# Side-chain changes in a nanobody designed against a bacterial methyltransferase

The target was a methyltransferase from Pseudomonadota, possibly one domain of a larger protein, and the binder was a 124-residue nanobody.

Target sequence: MSERIEHFDRLYRDDADPWQVEASWYERRKRALVLAALPRERYRHAFEPGCGNGAMTRQLAQRCDTLLAADFSAEAVAIARETLATSPHVQVERLHLPEQWPAPGAAQFDLILVSELAYYLDDADLACFISHCVDSLNPAGDLVLCHWRHPFDDRRHDVESMYRRFDRAKALSATIHHIETDFQLGVWQRSASL

Starting nanobody: EVQLVESGGGLVQPGGSLRLSCAASGRFFRILAVGWYRQAPGKGRELVAGIFIPGGSIGYADSVKGRFTISRDNAKNTLYLQMNSLRPEDTAVYYCAFLVGGGGGGSSSGKYYWGQGTLVTVSS

Structure prediction before any mutation:
Amino acid sequence: MSERIEHFDRLYRDDADPWQVEASWYERRKRALVLAALPRERYRHAFEPGCGNGAMTRQLAQRCDTLLAADFSAEAVAIARETLATSPHVQVERLHLPEQWPAPGAAQFDLILVSELAYYLDDADLACFISHCVDSLNPAGDLVLCHWRHPFDDRRHDVESMYRRFDRAKALSATIHHIETDFQLGVWQRSASL
Amino acid sequence: EVQLVESGGGLVQPGGSLRLSCAASGRFFRILAVGWYRQAPGKGRELVAGIFIPGGSIGYADSVKGRFTISRDNAKNTLYLQMNSLRPEDTAVYYCAFLVGGGGGGSSSGKYYWGQGTLVTVSS
Repeated sequence: MSERIEHFDRLYRDDADPWQVEASWYERRKRALVLAALPRERYRHAFEPGCGNGAMTRQLAQRCDTLLAADFSAEAVAIARETLATSPHVQVERLHLPEQWPAPGAAQFDLILVSELAYYLDDADLACFISHCVDSLNPAGDLVLCHWRHPFDDRRHDVESMYRRFDRAKALSATIHHIETDFQLGVWQRSASL
Repeated sequence: EVQLVESGGGLVQPGGSLRLSCAASGRFFRILAVGWYRQAPGKGRELVAGIFIPGGSIGYADSVKGRFTISRDNAKNTLYLQMNSLRPEDTAVYYCAFLVGGGGGGSSSGKYYWGQGTLVTVSS
């Protein structure tokens, strides 16, 4: 048994908070899986709604010619702007979604990455959000979702149910399903016909 | 937001037992870890027992292993620490802690939420 609790505790007991060390590995591993699941090495124009403090944004920026990152939290946006200060091709905006969707109805992104956001939306807002994702993706563009699977108070949807709603969007075809105990990662491609 | 309230502390003789409770209320986001820290007079705060939710691993400080048991009642949203075979060196203020994950809904970095603490004194 290579991952014993006692062994783990010994490794971290003296120097660092072991939970922050485990949380760092969990988040870094999850981000690496998301980046590896991107079907293209490089994207022209990407959108990351729910960017938080910019940890994923910084890595995604290396794969994009331009990147729009958004969050509703003024605090998160401020931190993300600092994190991305040396990346002029990244724009960080405070947006409430789906209401403030960027340029709605115009195909403009070849990648949309949605992490830890969509399960907060009620049914009407989620339907609107899915419609915006489809409409703003270029033909053959990629949609990527990554969401924590354990329940919490603000969650409006279990993750599997929510992803099934994206599966039912006729303009989207699922290309990757990756399910772990703790999170679910999905990739869809927008129909090439426009 | 999240509020944590500990109870169950007190004065107990060496070899005795106590059961600490932590009642959690408020709005929770992604909970990455739940557990108990303690702080003895003049010392830093140390992790005593914890559950890291991804993967489900449970950890104990070497000094309490075999004597303390962490458990959780999800229906009551309550975390427990059963402390048996108590020793004078277990004397400390015990804190309930939740590590809440970042990303979605605001922040991507983990944030601790702490209770006010409950004092455990082990002396004859």

The site combined a helical stretch of the target, bearing W19, E22, A23 and Y26, with W148 on a strand and loops carrying D154 and D182. Residues are numbered sequentially along each chain, not by an antibody scheme. All structures and effects on binding were computed, and none was measured. The starting design was the first running best.

## Trial 1: F52Y and P54Y

Here F52Y and P54Y were examined together, and predicted binding was greatly diminished. In CDR2, F52 had rested against target E22 and A23, and P54 against target Y26, W148 and D182. The variant had no reliable pose, so its contacts could not be read. A tyrosine may have been too bulky for the space that the compact proline occupied.

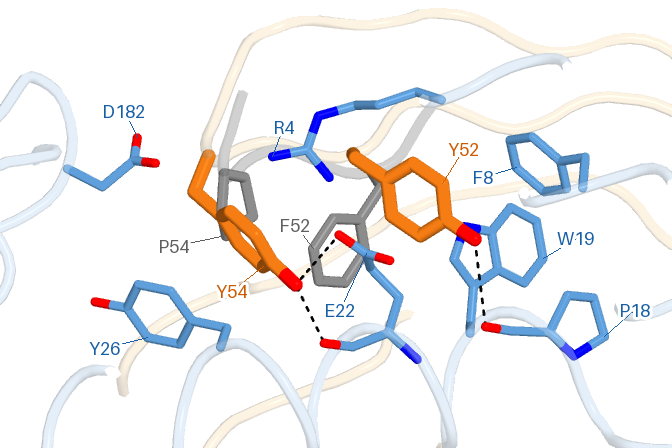
Binder F52Y and P54Y near target W19, E22, Y26 and D182, with old side chains gray, new ones orange and target residues blue. Here and below, any dashes link polar atoms that lie close in one sampled model; only those that persist from model to model count as bonds in the text.

## Trial 2: F52L and G103Y

F52L and G103Y on the binder sent predicted binding down against the running best. L52 kept target E22 but exchanged A23 for W19. In CDR3, G103 had grazed target E116, and Y103 only grazed target G52, so the added ring found little to pack against. The salt bridge from binder D62 to target R13 also disappeared.

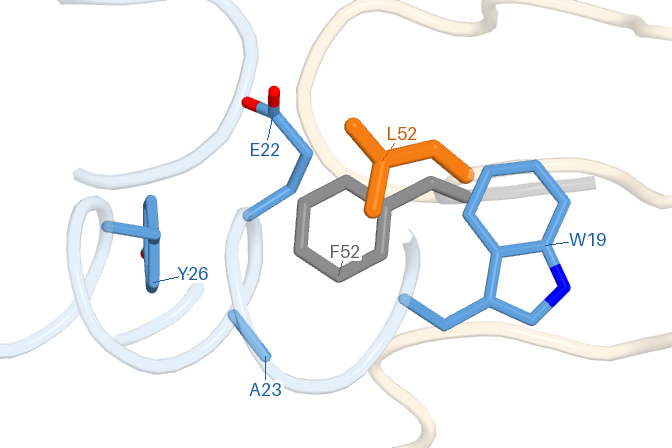
Binder F52L with target W19, E22, A23 and Y26.

## Trial 3: L32M and G104S

The L32M and G104S variant, set against the running best, was predicted to be a stronger binder. In CDR1, M32 lay against target Y26 and W148, as leucine had. G104 had made only glancing contacts, whereas S104 packed against target G50 and hydrogen-bonded to target D71. Binder G105 gained a backbone hydrogen bond with target S115, and binder R30 reached target F152, though the D62 salt bridge was lost.

The serine hydroxyl plausibly anchored a flexible, glycine-rich loop, but the methionine may also have contributed. Both changes were carried forward.

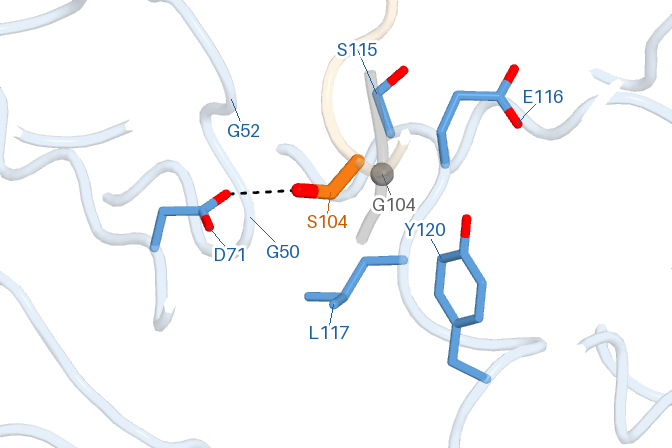
Binder G104S with target G50, D71, S115 and E116.

## Trial 4: I31E and S107T

Computed for I31E and S107T: much weaker binding to the target. I31 in CDR1 had only brushed target W148, and S107 in CDR3 had brushed target E27, R31 and N53. No dependable pose emerged, and such light contacts did not explain the loss. If I31 helped support its own loop, a charged replacement could have disturbed it.

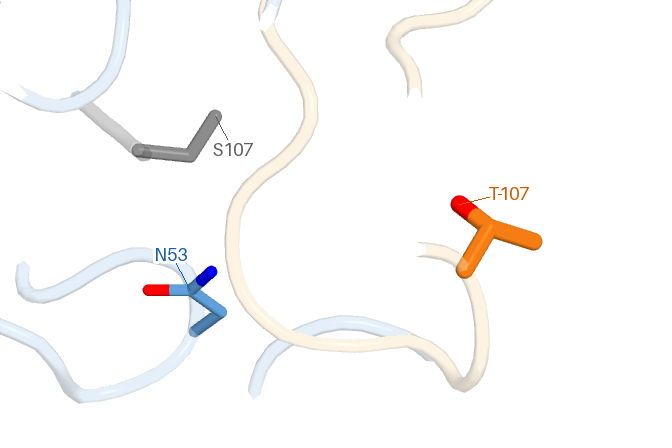
Binder S107T near target N53, with the variant laid onto the earlier design's pose.

## Trial 5: M32L and G103F

Here M32L and G103F were examined, and modelled binding was diminished. The restored leucine kept target W148 but lost Y26, while F103 scarcely reached target F72. Binder S104 gave up its hydrogen bond to target D71 for one to the backbone of target G50. As in trial 2, a ring at position 103 made almost no contact, and it may have displaced the neighbouring loop residues.

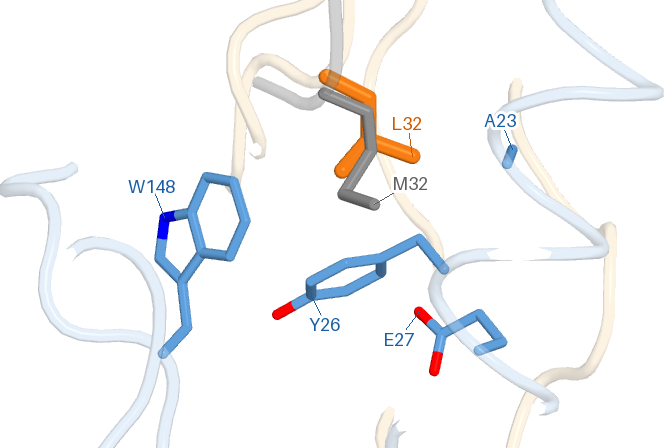
Binder M32L with target A23, Y26, E27 and W148.

## Trial 6: F52N and I53L

With F52N and I53L on the binder, predicted binding fell far below the running best, and the model could not settle on a pose. F52 had covered target E22 and A23, and I53 had lain against target W148 and H150. Asparagine offers a small polar amide in place of a broad nonpolar face, and leucine branches differently from isoleucine. Either could have spoiled the fit of CDR2.

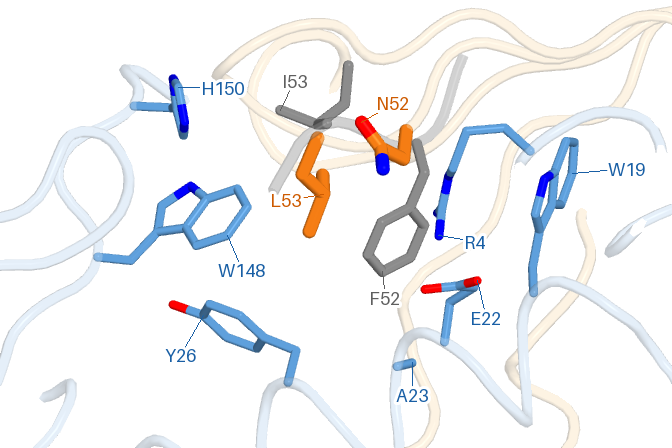
Binder F52N and I53L near target E22, A23, W148 and H150, with the variant laid onto the earlier design's pose.

## Trial 7: P54G and S109A

The P54G and S109A variant was a weaker predicted binder than the running best. Proline had packed against target Y26 and W148, whereas glycine merely skimmed target H150, T181 and D182. Binder I53 lost W148 as well. In CDR3, A109 packed against target S24, where serine had just brushed target Q20. The loss of proline's ring and backbone rigidity probably outweighed that gain.

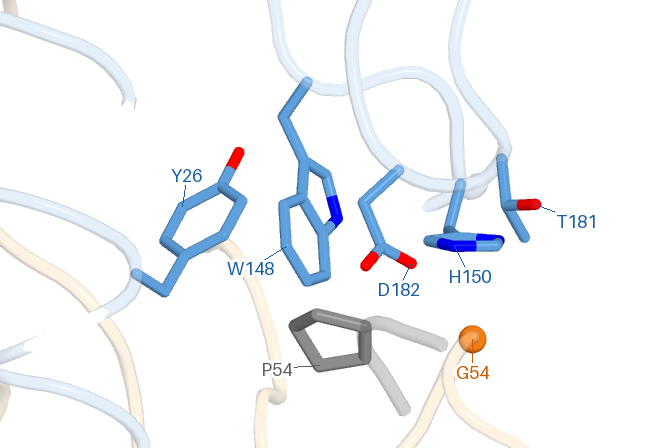
Binder P54G with target Y26, W148, H150 and D182.

## Trial 8: F52Y and G55P

Computed for F52Y and G55P: far weaker binding, with no trustworthy pose. The backbone of G55 had hydrogen-bonded to target D182. Proline has no backbone NH to donate and cannot adopt many of glycine's conformations, so it may have broken this turn. The hydroxyl added at position 52, beside target E22 and A23, was an equally open suspect.

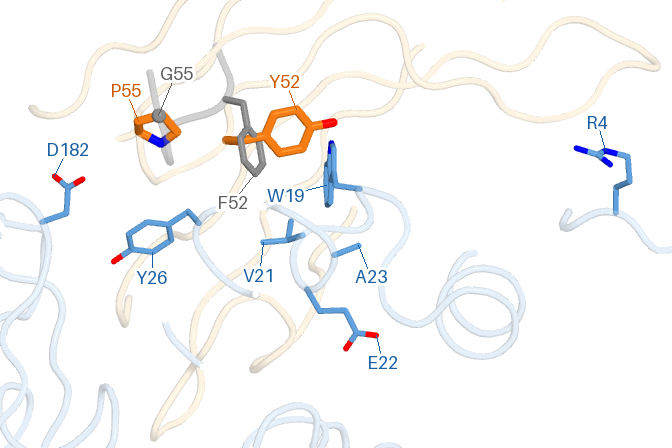
Binder F52Y and G55P with target E22, A23, Y26 and D182.

## Trial 9: G35Y and G110L

Here G35Y and G110L were examined, and expected binding was reduced. In CDR1, Y35 packed against target D17 and W19 and hydrogen-bonded to D17, where glycine had hardly made contact. In CDR3, L110 met target A23, in place of the glycine's backbone hydrogen bond to target Q20. The pose shifted, and binder Y37 and L99 both lost target W19. The added bulk seemed to displace existing packing.

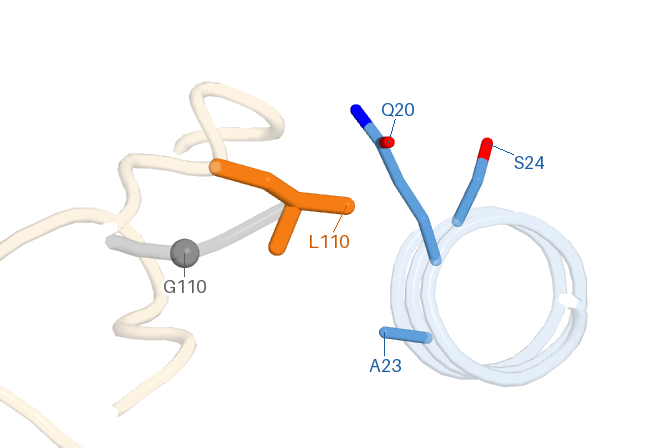
Binder G110L with target Q20, A23 and S24.

## Trial 10: R30M and G105R

R30M and G105R on the binder moved predicted binding up from the running best. R30 had formed a salt bridge with target E27 but also sat near the like charge of target K30. M30 shed both interactions and its contact with target E116, while keeping target W148 and F152. R105 replaced glycine's backbone hydrogen bonds with packing against target F72 and Y120.

The pose shifted: binder G103 hydrogen-bonded to target Y120 and binder Y112 to target Q20, while S104 lost its hold on target G50 and D71. Relief of charge repulsion and arginine's long, flat-ended side chain lying against aromatic rings were both plausible benefits. Both changes were carried forward.

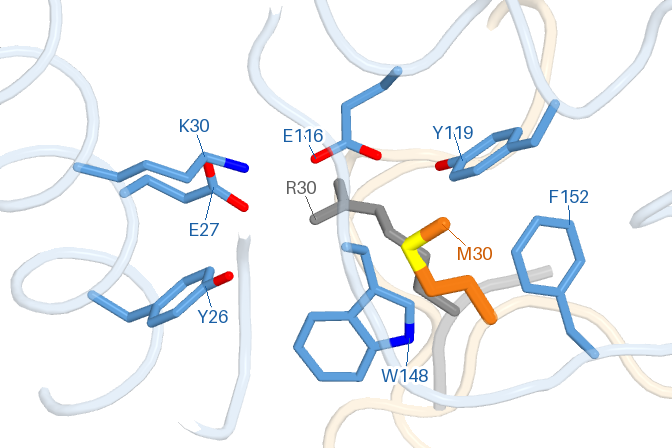
Binder R30M with target E27, K30, W148 and F152.

## Trial 11: F52M and P54G

The F52M and P54G variant, set against the running best, was a far weaker binder in the prediction and had no credible pose. Both changes replaced rings with more flexible residues, one facing target E22 and A23 and the other target Y26 and W148. This suggested that CDR2 relied on a firm shape as well as nonpolar surface.

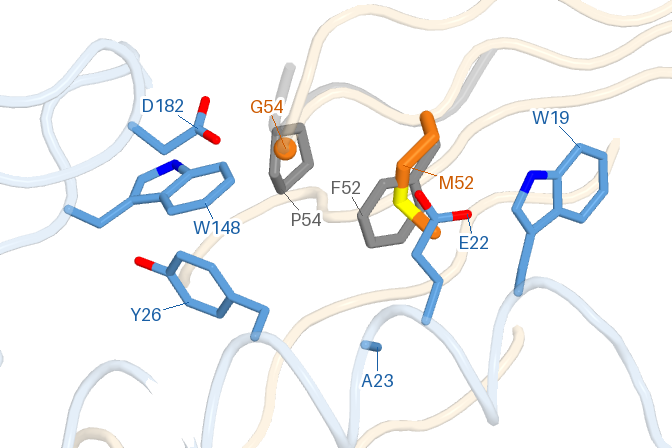
Binder F52M and P54G with target E22, A23, Y26 and W148.

## Trial 12: M32Q and R105I

Computed for M32Q and R105I: much weaker binding. Q32 kept target W148 but lost Y26, and its polar amide probably suited that aromatic patch less than methionine did. I105 still packed against target F72 and Y120, so contact with those rings did not guarantee a good outcome. Arginine's length or charge may have mattered, but the pairing left this unresolved.

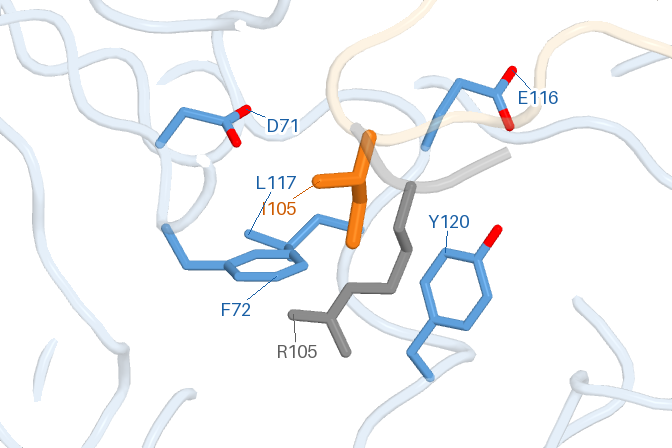
Binder R105I with target D71, F72, E116 and Y120.

## Trial 13: V34W and F52Y

Here V34W and F52Y were examined, and predicted binding was sharply diminished. Y52 hydrogen-bonded to the backbone of target E22 and A23 but no longer packed against A23. In CDR1, W34 only grazed target W19, as valine had. Binder F28 lost a backbone hydrogen bond with target D153, A97 lost target W19, and G103 lost its bond to target Y120. Position 34 usually points into a nanobody's core, where tryptophan could have distorted the surrounding loops.

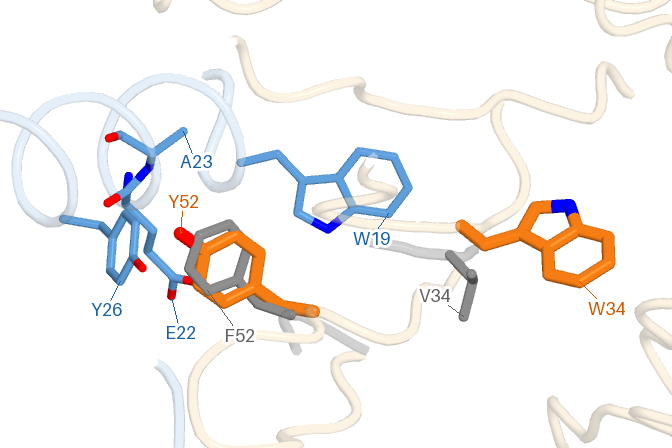
Binder V34W and F52Y with target W19, E22, A23 and Y26.

## Trial 14: A33S and V34N

With A33S and V34N on the binder, modelled binding dropped far below the running best. S33 still lay against target W19, as alanine had, while N34 made no steady target contact. The pose moved, binder A97 lost W19, and binder Y112 lost its hydrogen bond to target Q20. Polar groups beside the tryptophan and in a probably buried position may have unsettled this region.

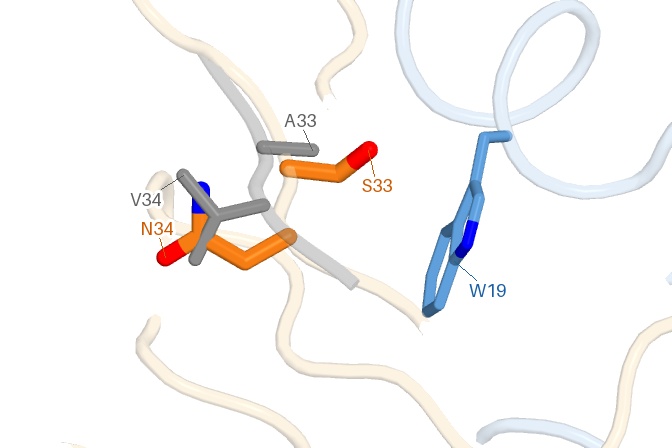
Binder A33S and V34N with target W19.

## Trial 15: G102I and R105G

The G102I and R105G variant was predicted to bind far more weakly than the running best. In CDR3, I102 had no lasting contact, where glycine had brushed target E27. Removing the arginine ended its packing against target F72 and Y120. Binder F29 gained target E116, Y119 and Y120, but F28 lost its hydrogen bonds to target D153, and Y37 its bond to target D17. The result was consistent with a role for R105, without isolating it.

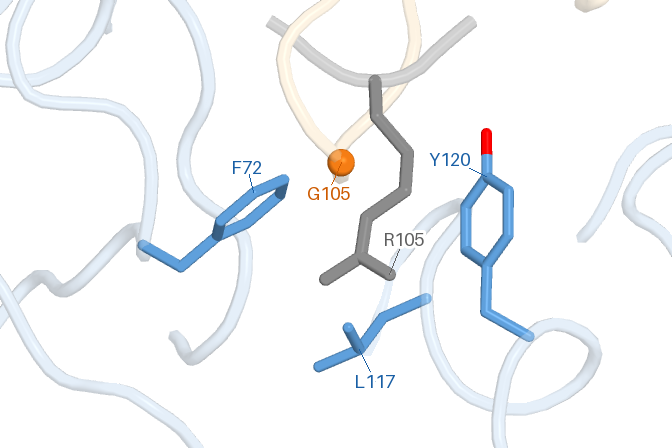
Binder R105G with target F72, L117 and Y120.

## Trial 16: F98V and G102N

Computed for F98V and G102N: tighter binding to the target. Both CDR3 positions stayed marginal, with V98 grazing target W19 and N102 grazing target E27, like their predecessors. The only new contact was between binder M30 and target Y119. The contacts did not clearly explain the gain, which may have come from an adjustment of loop shape. Both changes were kept.

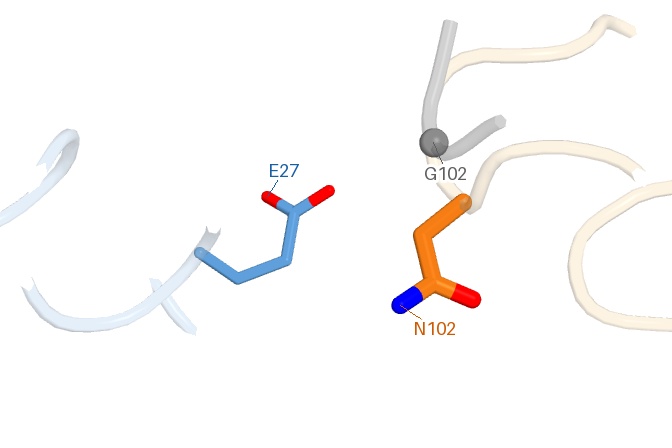
Binder G102N with target E27.

## The final design

The trial 16 variant was the best overall, carrying R30M, L32M, F98V, G102N, G104S and G105R. Its predicted binding was far better than the starting design's, and its interface was modelled with confidence.

Final nanobody: EVQLVESGGGLVQPGGSLRLSCAASGRFFMIMAVGWYRQAPGKGRELVAGIFIPGGSIGYADSVKGRFTISRDNAKNTLYLQMNSLRPEDTAVYYCAVLVGNGSRGSSSGKYYWGQGTLVTVSS

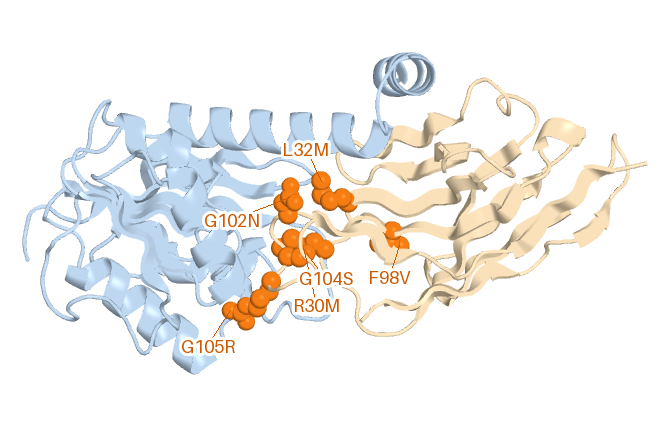
The whole final complex, with the target pale blue, the binder pale orange and side chains that differ from the start as orange spheres.

## What the predictions favor against this target

Every trial changed two residues, so preferences at single positions remain inferences. The predictions favored nonpolar packing around the target's aromatic residues. Target W19 was enclosed by binder A33, Y37, L47, A97, L99 and Y112. Target W148 was covered by binder M30, M32, I53 and P54, with flexible, uncharged methionines also reaching target Y119 and F152 from position 30 and target Y26 from position 32. A long arginine at binder position 105 suited target F72 and Y120.

Polar contacts completed the interface: the backbones of binder F28 and G55 bonded to target D153 and D182, binder Y37 and Y112 bonded to target D17, and binder K65 paired with target D9.

The predictions favored keeping the binder's F52, I53, P54 and G55, since every variant that altered this stretch fared worse. They also argued against rings at binder position 103, added bulk at 35 and 110, replacing V34, and polar side chains at 31 to 33. New hydrogen bonds were not enough when established packing was lost.